Designing a minibinder against translation initiation factor IF-3

The target is translation initiation factor IF-3 from a Planctomycetota bacterium, a protein that helps the small ribosomal subunit begin protein synthesis. The sequence used may cover only part of it.

Target sequence: MTQTYRVNRQIRVPEVRLIDHEGNQIGVVTIEDARRRADDANLDLVEVSPNVDPPVCRILDFGKFKYEQRKKEKGGAAKKHASQVKELRVRPAIGDHDLEYRIQQGRGFLSEGYKVQVVCVFKGRQMAHPQLGRQVIMEVVEKLSDICKVDGSPKLMGNRMTTLLVRK

The site spans a strand surface bearing Arg17, Ile19, Val48, Ser49, Val56 and Arg58, the adjoining loops, and a helix bearing Lys64, Phe65 and Glu68. The 86-residue binder meets it mainly with its second and third helices.

Starting binder: SPANENEILSEEEHERRMAAWKKEMEILSKRGEDSSEEEFSRIINEMIAFTLKEAGGNMVMELEIQGIIDEIVKEVKEIKRRKRAQ

Modelled complex:
Amino acid sequence: MTQTYRVNRQIRVPEVRLIDHEGNQIGVVTIEDARRRADDANLDLVEVSPNVDPPVCRILDFGKFKYEQRKKEKGGAAKKHASQVKELRVRPAIGDHDLEYRIQQGRGFLSEGYKVQVVCVFKGRQMAHPQLGRQVIMEVVEKLSDICKVDGSPKLMGNRMTTLLVRK
Amino acid sequence: SPANENEILSEEEHERRMAAWKKEMEILSKRGEDSSEEEFSRIINEMIAFTLKEAGGNMVMELEIQGIIDEIVKEVKEIKRRKRAQ
Repeated sequence: MTQTYRVNRQIRVPEVRLIDHEGNQIGVVTIEDARRRADDANLDLVEVSPNVDPPVCRILDFGKFKYEQRKKEKGGAAKKHASQVKELRVRPAIGDHDLEYRIQQGRGFLSEGYKVQVVCVFKGRQMAHPQLGRQVIMEVVEKLSDICKVDGSPKLMGNRMTTLLVRK
Repeated sequence: SPANENEILSEEEHERRMAAWKKEMEILSKRGEDSSEEEFSRIINEMIAFTLKEAGGNMVMELEIQGIIDEIVKEVKEIKRRKRAQ
């Protein structure tokens, strides 16, 4: 859900509960006084709690507020997923186009904070060629190395070779 | 002073401050449900004051909590509205 904040002249109520730029509760003031105080501090007046009566407004740098909000949303999402693992399946003979698609999927998962378990599944005669699966896995690792680290070398167990990727 | 406003609190410290804050908000919101308009306004000021104190100048936590206060006040206003309609 996108949060839209009223700022400065967009705030049309006659009174607000004002928090100044230092975090002090000034109390209920007229909108004119609140704007004057924001102007004196060379900052913005931002309506942070619109459903309170009168609305709560804070004097702050709106650009910095938006930056910190975006940063918090990204950090919170990544933290929520850090214990969860997504599986990324590939085959030893995967074509270049399909491999790139899988790499972009893995990039998405890592960006959201998931761990990614890369699994190369061997079928039939492919079982005789484990080096092909190792090569595919290492290509995935290399292509994602800008945002992740490998938690252990690829391990062959049964008909699957796996390695785990974690975000840097 | 401004050096601490962007500090990322440890999970333990954040949880401790949130727990203390939540307990006070429960008390204040229950008082607000049956309050007059003047009393409710004072209670809202108490909520804001406690929030600023618990955030301790940490803007990340303060911004998080301001959104929660907005939701709490909206809920209390709806409860008051329903009680008057009875």

All structures and outcomes here are computed, with each effect judged from how a prediction rates the interface, and nothing has been measured. Every substitution is in the binder, and each variant is compared with the template, the best design up to that point.

1. Ser41Arg/Ile48Tyr/Leu52Tyr is predicted to weaken binding greatly. In the template's second helix, Ser41 hydrogen-bonds to target Arg17, while Ile48 and Leu52 cover target Ile19 and Gln25. The variant cannot be placed reliably. Two bulky rings and a positive charge facing an arginine are plausible liabilities, but their effects cannot be separated.

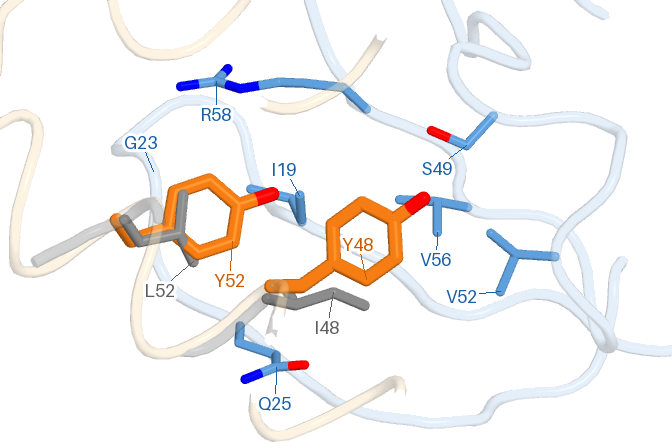
Ile48Tyr and Leu52Tyr laid onto the template's pose near target Ile19, Gln25 and Val56, with old side chains gray, new ones orange and target residues blue. Throughout, dashed lines are the polar contacts of just the one model drawn; some don't hold up in repeat predictions, and the text doesn't count them.

2. Glu11Arg/Ile44Ser/Glu62Ser also comes out far behind in the prediction, with no dependable binding mode. Glu11 had no lasting target contact, but Ile44 lay against target Arg17 and Val52, and Glu62 paired with target Arg58. Serine is too small to replace that packing and has no charge for the salt bridge.

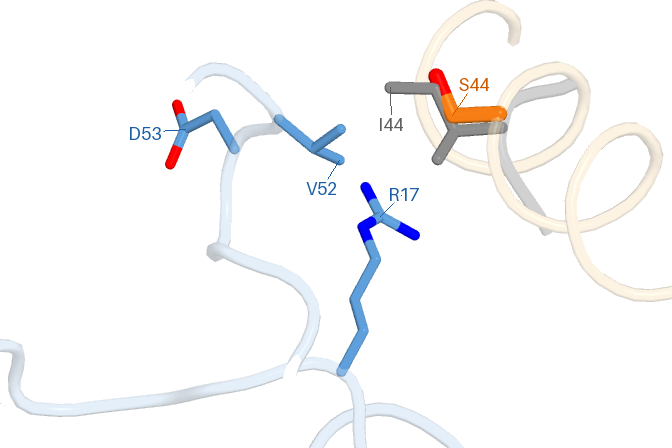
Ile44Ser superimposed on the template's pose, with target Arg17, Val52 and Asp53.

3. With Asp70Lys alone, predicted affinity decreases sharply. Asp70, in the third helix, nestles against target Ser49, Pro50 and Asn51, hydrogen-bonding to both the backbone and side chain of Asn51. The variant's placement is uncertain, but a long, positive lysine presumably cannot stand in for a compact hydrogen-bond acceptor.

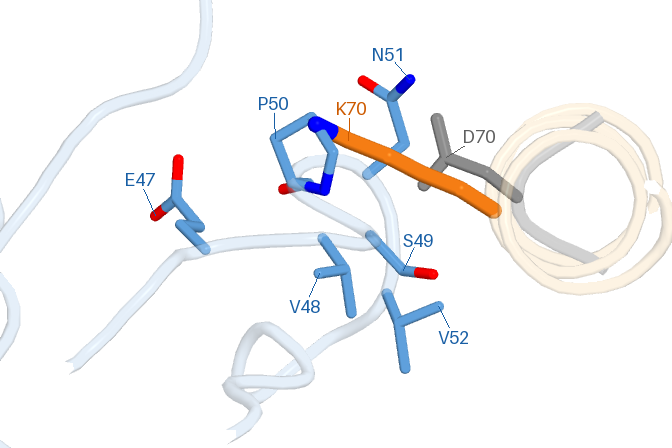
Asp70Lys laid onto the template's pose beside target Ser49, Pro50 and Asn51.

4. Ile44Glu/Asn45Leu/Glu64Asn is computed to be strongly unfavorable, again without a trustworthy pose. It alters the Ile44 packing, the Asn45 hydrogen bonds to target Arg17 and Gln25, and the Glu64 contact with target Lys72. Leucine's side chain cannot hydrogen-bond, which may be part of the cost.

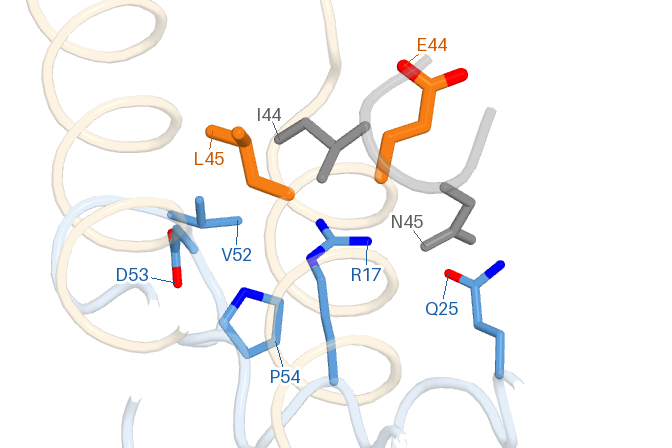
Ile44Glu and Asn45Leu superimposed on the template's pose near target Arg17, Gln25 and Val52.

5. Gln66Phe is predicted to strengthen binding greatly and becomes the template. Glutamine touched target Val48 and hydrogen-bonded to Ser49. Phenylalanine keeps the backbone bond to Ser49 and spreads over target Ile19, Val48 and Val56, so covering this hydrophobic patch appears to outweigh the lost side-chain bond. Binder Met59 and Val60 also gain contact with target Phe65, while Leu52 and Glu64 give up some packing.

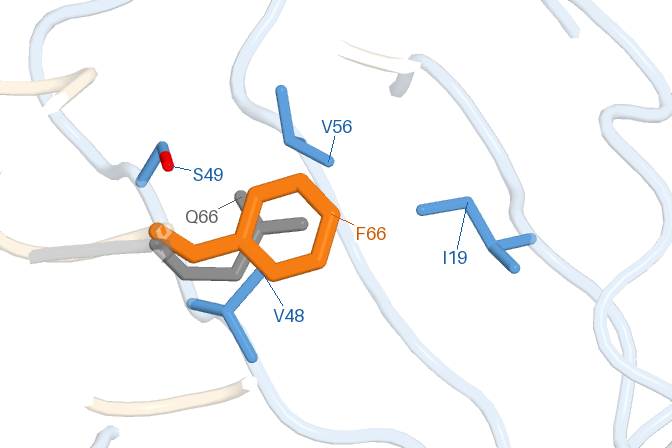
Gln66Phe with target Ile19, Val48, Ser49 and Val56, the old binder laid onto the new pose.

6. Ile44Glu, now on its own, is inferior by the score. The glutamate still touches target Val52 and forms a salt bridge with Arg17, but binder Ser41 loses its backbone bond to that arginine and Ile48 leaves target Ile19. The new ion pair apparently does not repay the disturbed packing.

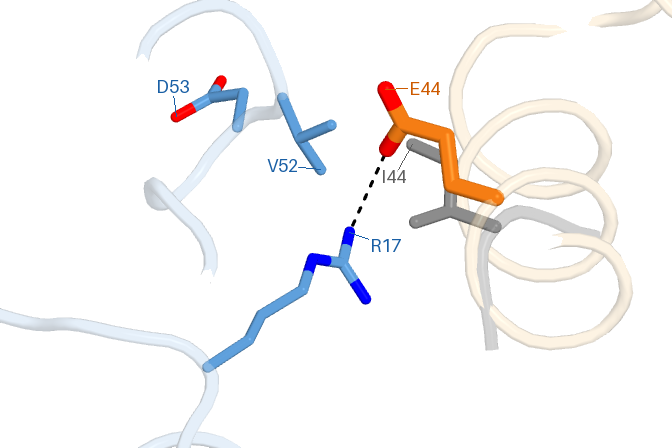
Ile44Glu beside target Arg17, Val52 and Asp53.

7. Asn45Glu/Phe66Met/Glu71Asn leaves predicted affinity about the same, and the template stays. Glu45 turns a hydrogen bond with target Arg17 into a salt bridge, whereas Met66 keeps target Val48 but no longer reaches Ile19 or Val56. Position 71 has no steady contact either way. A gain and a loss may be cancelling.

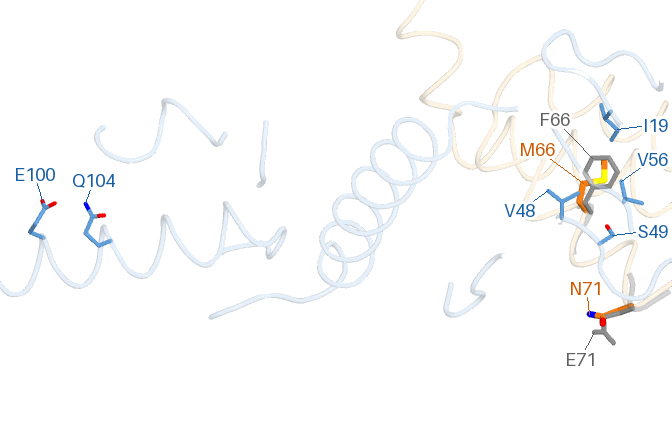
Phe66Met and Glu71Asn, with target Ile19, Val48, Val56, Glu100 and Gln104.

8. Lys22Trp/Glu26Ile/Lys74His comes out behind in the prediction. Positions 22 and 26, in the first helix, make no regular target contact before or after, and His74 loses only a glancing touch on target Asn51. The binder shifts, but the contacts do not explain the decline.

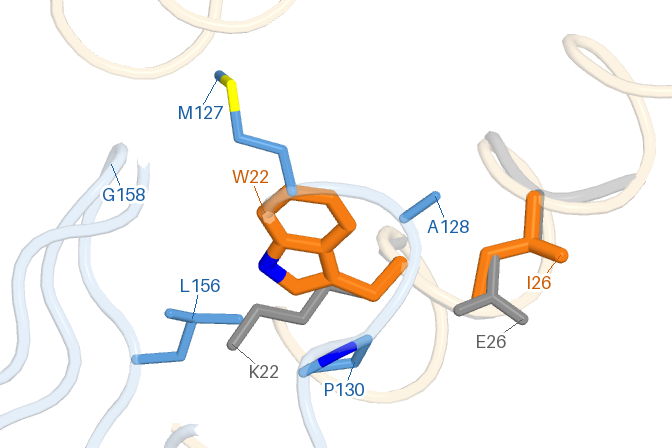
Lys22Trp and Glu26Ile with target Met127, Ala128 and Pro130, the old binder laid onto the new pose.

9. Asn45Asp is computed to be favorable and is carried forward. Aspartate has nearly the shape of asparagine, but its charge converts the hydrogen bond with target Arg17 into a salt bridge. It also makes a backbone hydrogen bond with target Gln25, and binder Ile48 gains contact with Arg17. Position 45 seems able to supply a countercharge while leaving the neighboring isoleucines in place.

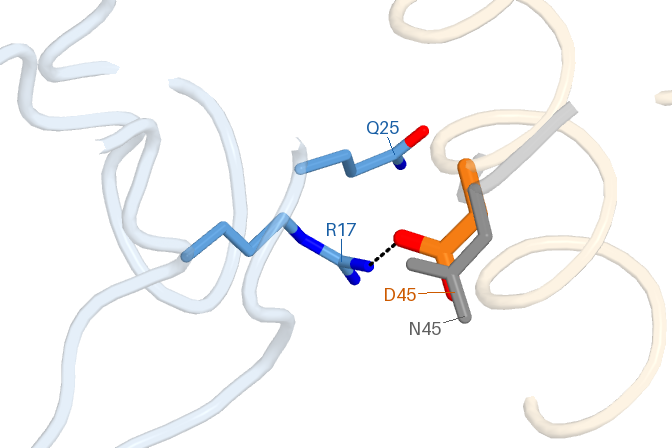
Asn45Asp with target Arg17 and Gln25.

10. With Asn6Tyr/Met59Ile/Met61Phe, predicted affinity increases, and all three enter the template. Asn6, in the N-terminal loop, had no persistent contact; tyrosine lies against target Asp61, Lys64, Phe65 and Glu68 and hydrogen-bonds to the Asp61 backbone. Ile59 adds target Arg58 to methionine's contact with Leu60, while position 61 stays off the interface. The broader footprint is a likely cause, though no substitution can be credited alone.

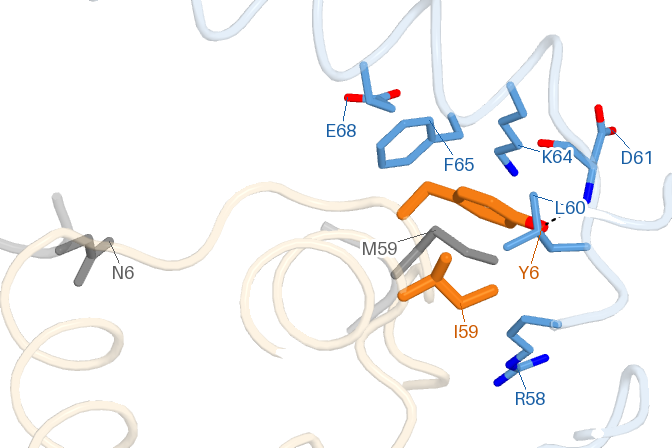
Asn6Tyr and Met59Ile with target Arg58, Leu60, Asp61, Lys64 and Phe65, the old binder laid onto the new pose.

11. Asp45Lys/Ile48Ala/Asp70Ala is far inferior by the score. Lys45 forfeits the salt bridge and brings like charge near target Arg17. Ala48 only grazes target Gln25, where isoleucine also reached Arg17, Ile19 and Val56. Ala70 keeps target Ser49 but loses the Asn51 hydrogen bonds. Any of these losses could contribute.

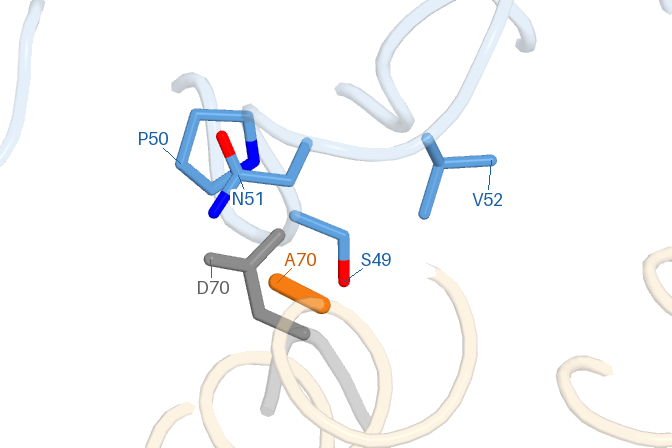
Asp70Ala beside target Ser49, Pro50 and Asn51.

12. Ser41Asp is essentially neutral in the prediction and is not kept. Serine's hydrogen bonds to target Arg17 give way to a salt bridge. With binder Asp45 already paired to that arginine, a second acid may have little to add.

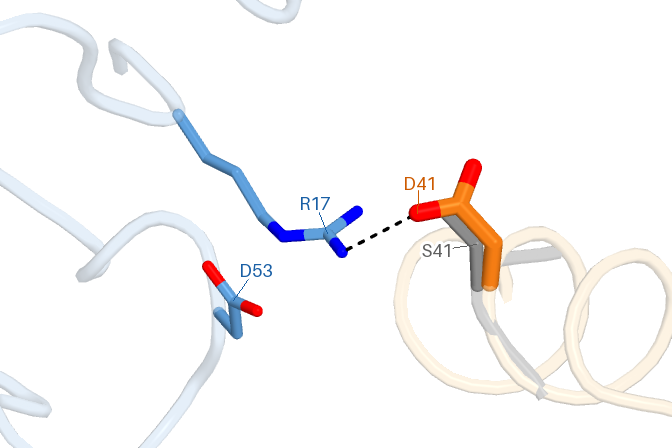
Ser41Asp with target Arg17 and Asp53.

13. For Leu52His/Glu62Asp/Leu63Arg, predicted affinity falls steeply. His52 leaves target Ile19 and Gln25, and the shorter Asp62 loses the salt bridge to target Arg58. Arg63 hydrogen-bonds to target Gln3 and Tyr5 but abandons Val48 and Leu60. The binder moves, and its Tyr6 loses target Asp61 and Phe65. The new polar contacts seem poor compensation.

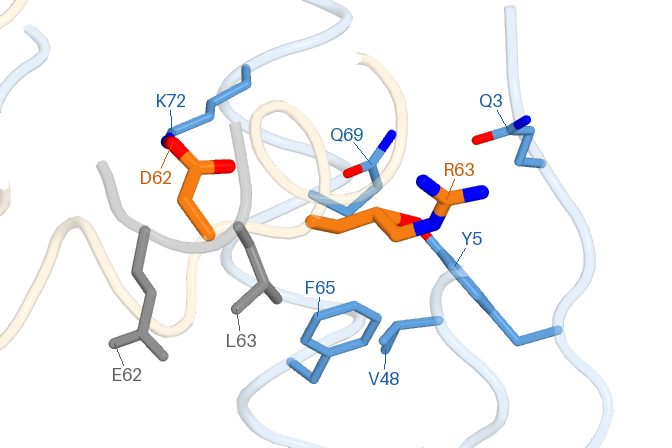
Leu63Arg and Glu62Asp with target Gln3, Tyr5, Val48 and Phe65, the old binder laid onto the new pose.

14. Leu63Tyr is predicted to weaken binding. Leucine sits among target Tyr5, Val48, Leu60 and Phe65; tyrosine keeps these except Leu60. Binder Tyr6 and Ile59 also lose packing, suggesting that the larger ring fits this recess less well and unsettles its surroundings.

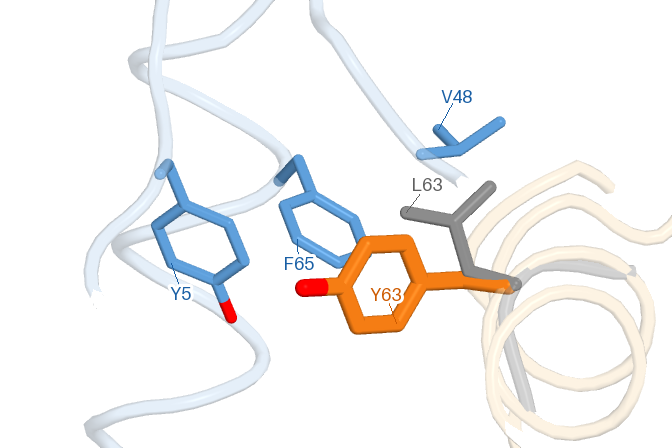
Leu63Tyr with target Tyr5, Val48 and Phe65, the old binder laid onto the new pose.

15. Tyr6Phe makes no clear difference to predicted affinity, so tyrosine stays. Phenylalanine loses target Asp61, including the hydrogen bond, but still rests on Lys64, Phe65 and Glu68. The hydroxyl thus looks dispensable, as do some contacts that binder Ile59 and Val60 lose here.

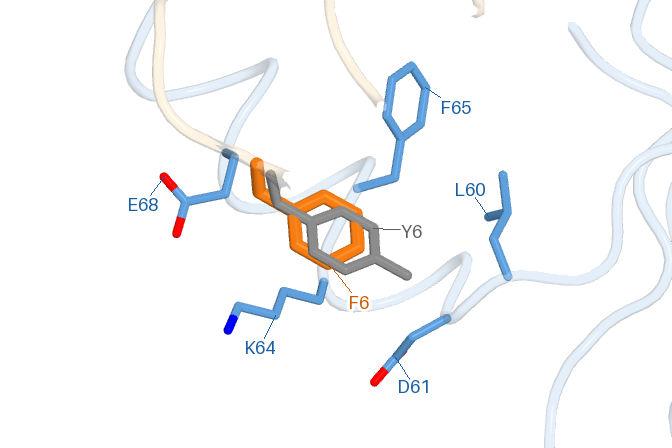
Tyr6Phe with target Asp61, Lys64, Phe65 and Glu68.

16. Arg42Ala comes out level in the prediction and is not adopted. Although it lies in the second helix beside Ser41, neither side chain engages the target consistently, which fits the lack of effect.

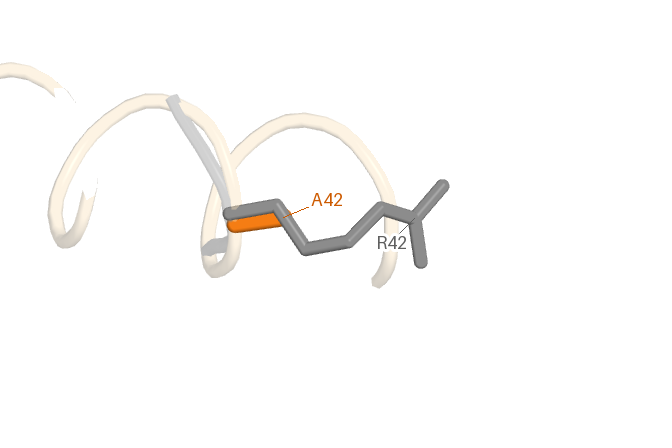
Arg42Ala, with no target residue near enough to draw.

17. Tyr6Val/Ile48Trp/Leu63Val is computed to be very unfavorable. Val6 no longer holds the target helix. Trp48 keeps target Ile19 and Val56 but trades Arg17 and Gln25 for Val48 and Ser49. Val63 retains only target Phe65 of leucine's partners, adding Glu68 and Gln69. The pose shifts, perhaps because bulk is added in one place and removed in two others.

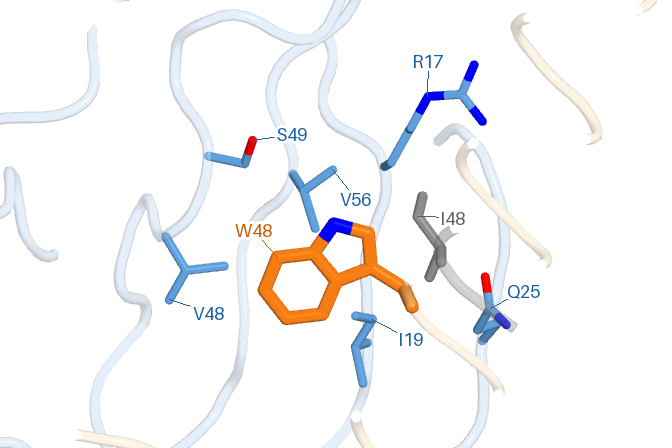
Ile48Trp with target Arg17, Ile19, Gln25, Val48 and Val56.

The best design is variant 10, carrying Asn6Tyr/Asn45Asp/Met59Ile/Met61Phe/Gln66Phe. Its interface is modelled with confidence, and it is predicted to bind far more strongly than the start.

Final binder: SPANEYEILSEEEHERRMAAWKKEMEILSKRGEDSSEEEFSRIIDEMIAFTLKEAGGNIVFELEIFGIIDEIVKEVKEIKRRKRAQ

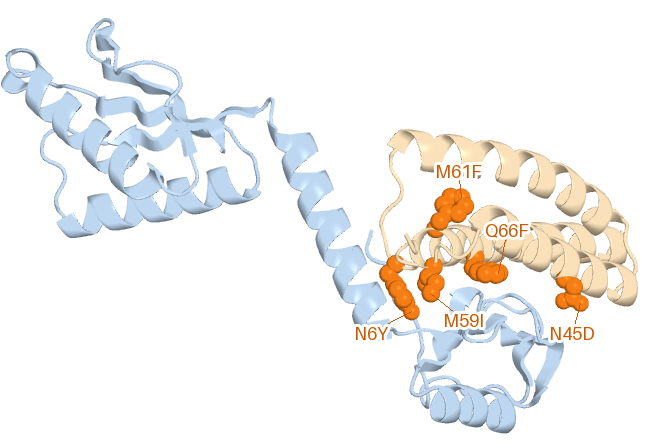
The final complex, with the target pale blue, the binder pale orange and side chains that differ from the start as orange spheres.

The predictions favor a hydrophobic center with well-placed acids around it. At the center, binder position 66 does well with phenylalanine over target Ile19, Val48 and Val56. Leucine is preferred to tyrosine at 63, and isoleucine to glutamate at 44. Ile48 and Leu52 are worth keeping, although they were only replaced in combination. An aromatic ring at 6, either tyrosine or phenylalanine, extends the interface onto the target helix.

Around this center, the predictions favor Asp45 facing target Arg17, Asp70 at the Asn51 loop and, less certainly, Glu62 reaching target Arg58. They argue against lysine at 70 and, from combined variants only, against positive charge near Arg17 or large rings at 48. An extra acid at 41 brings no predicted gain, and a new salt bridge is not worth having at the expense of good packing.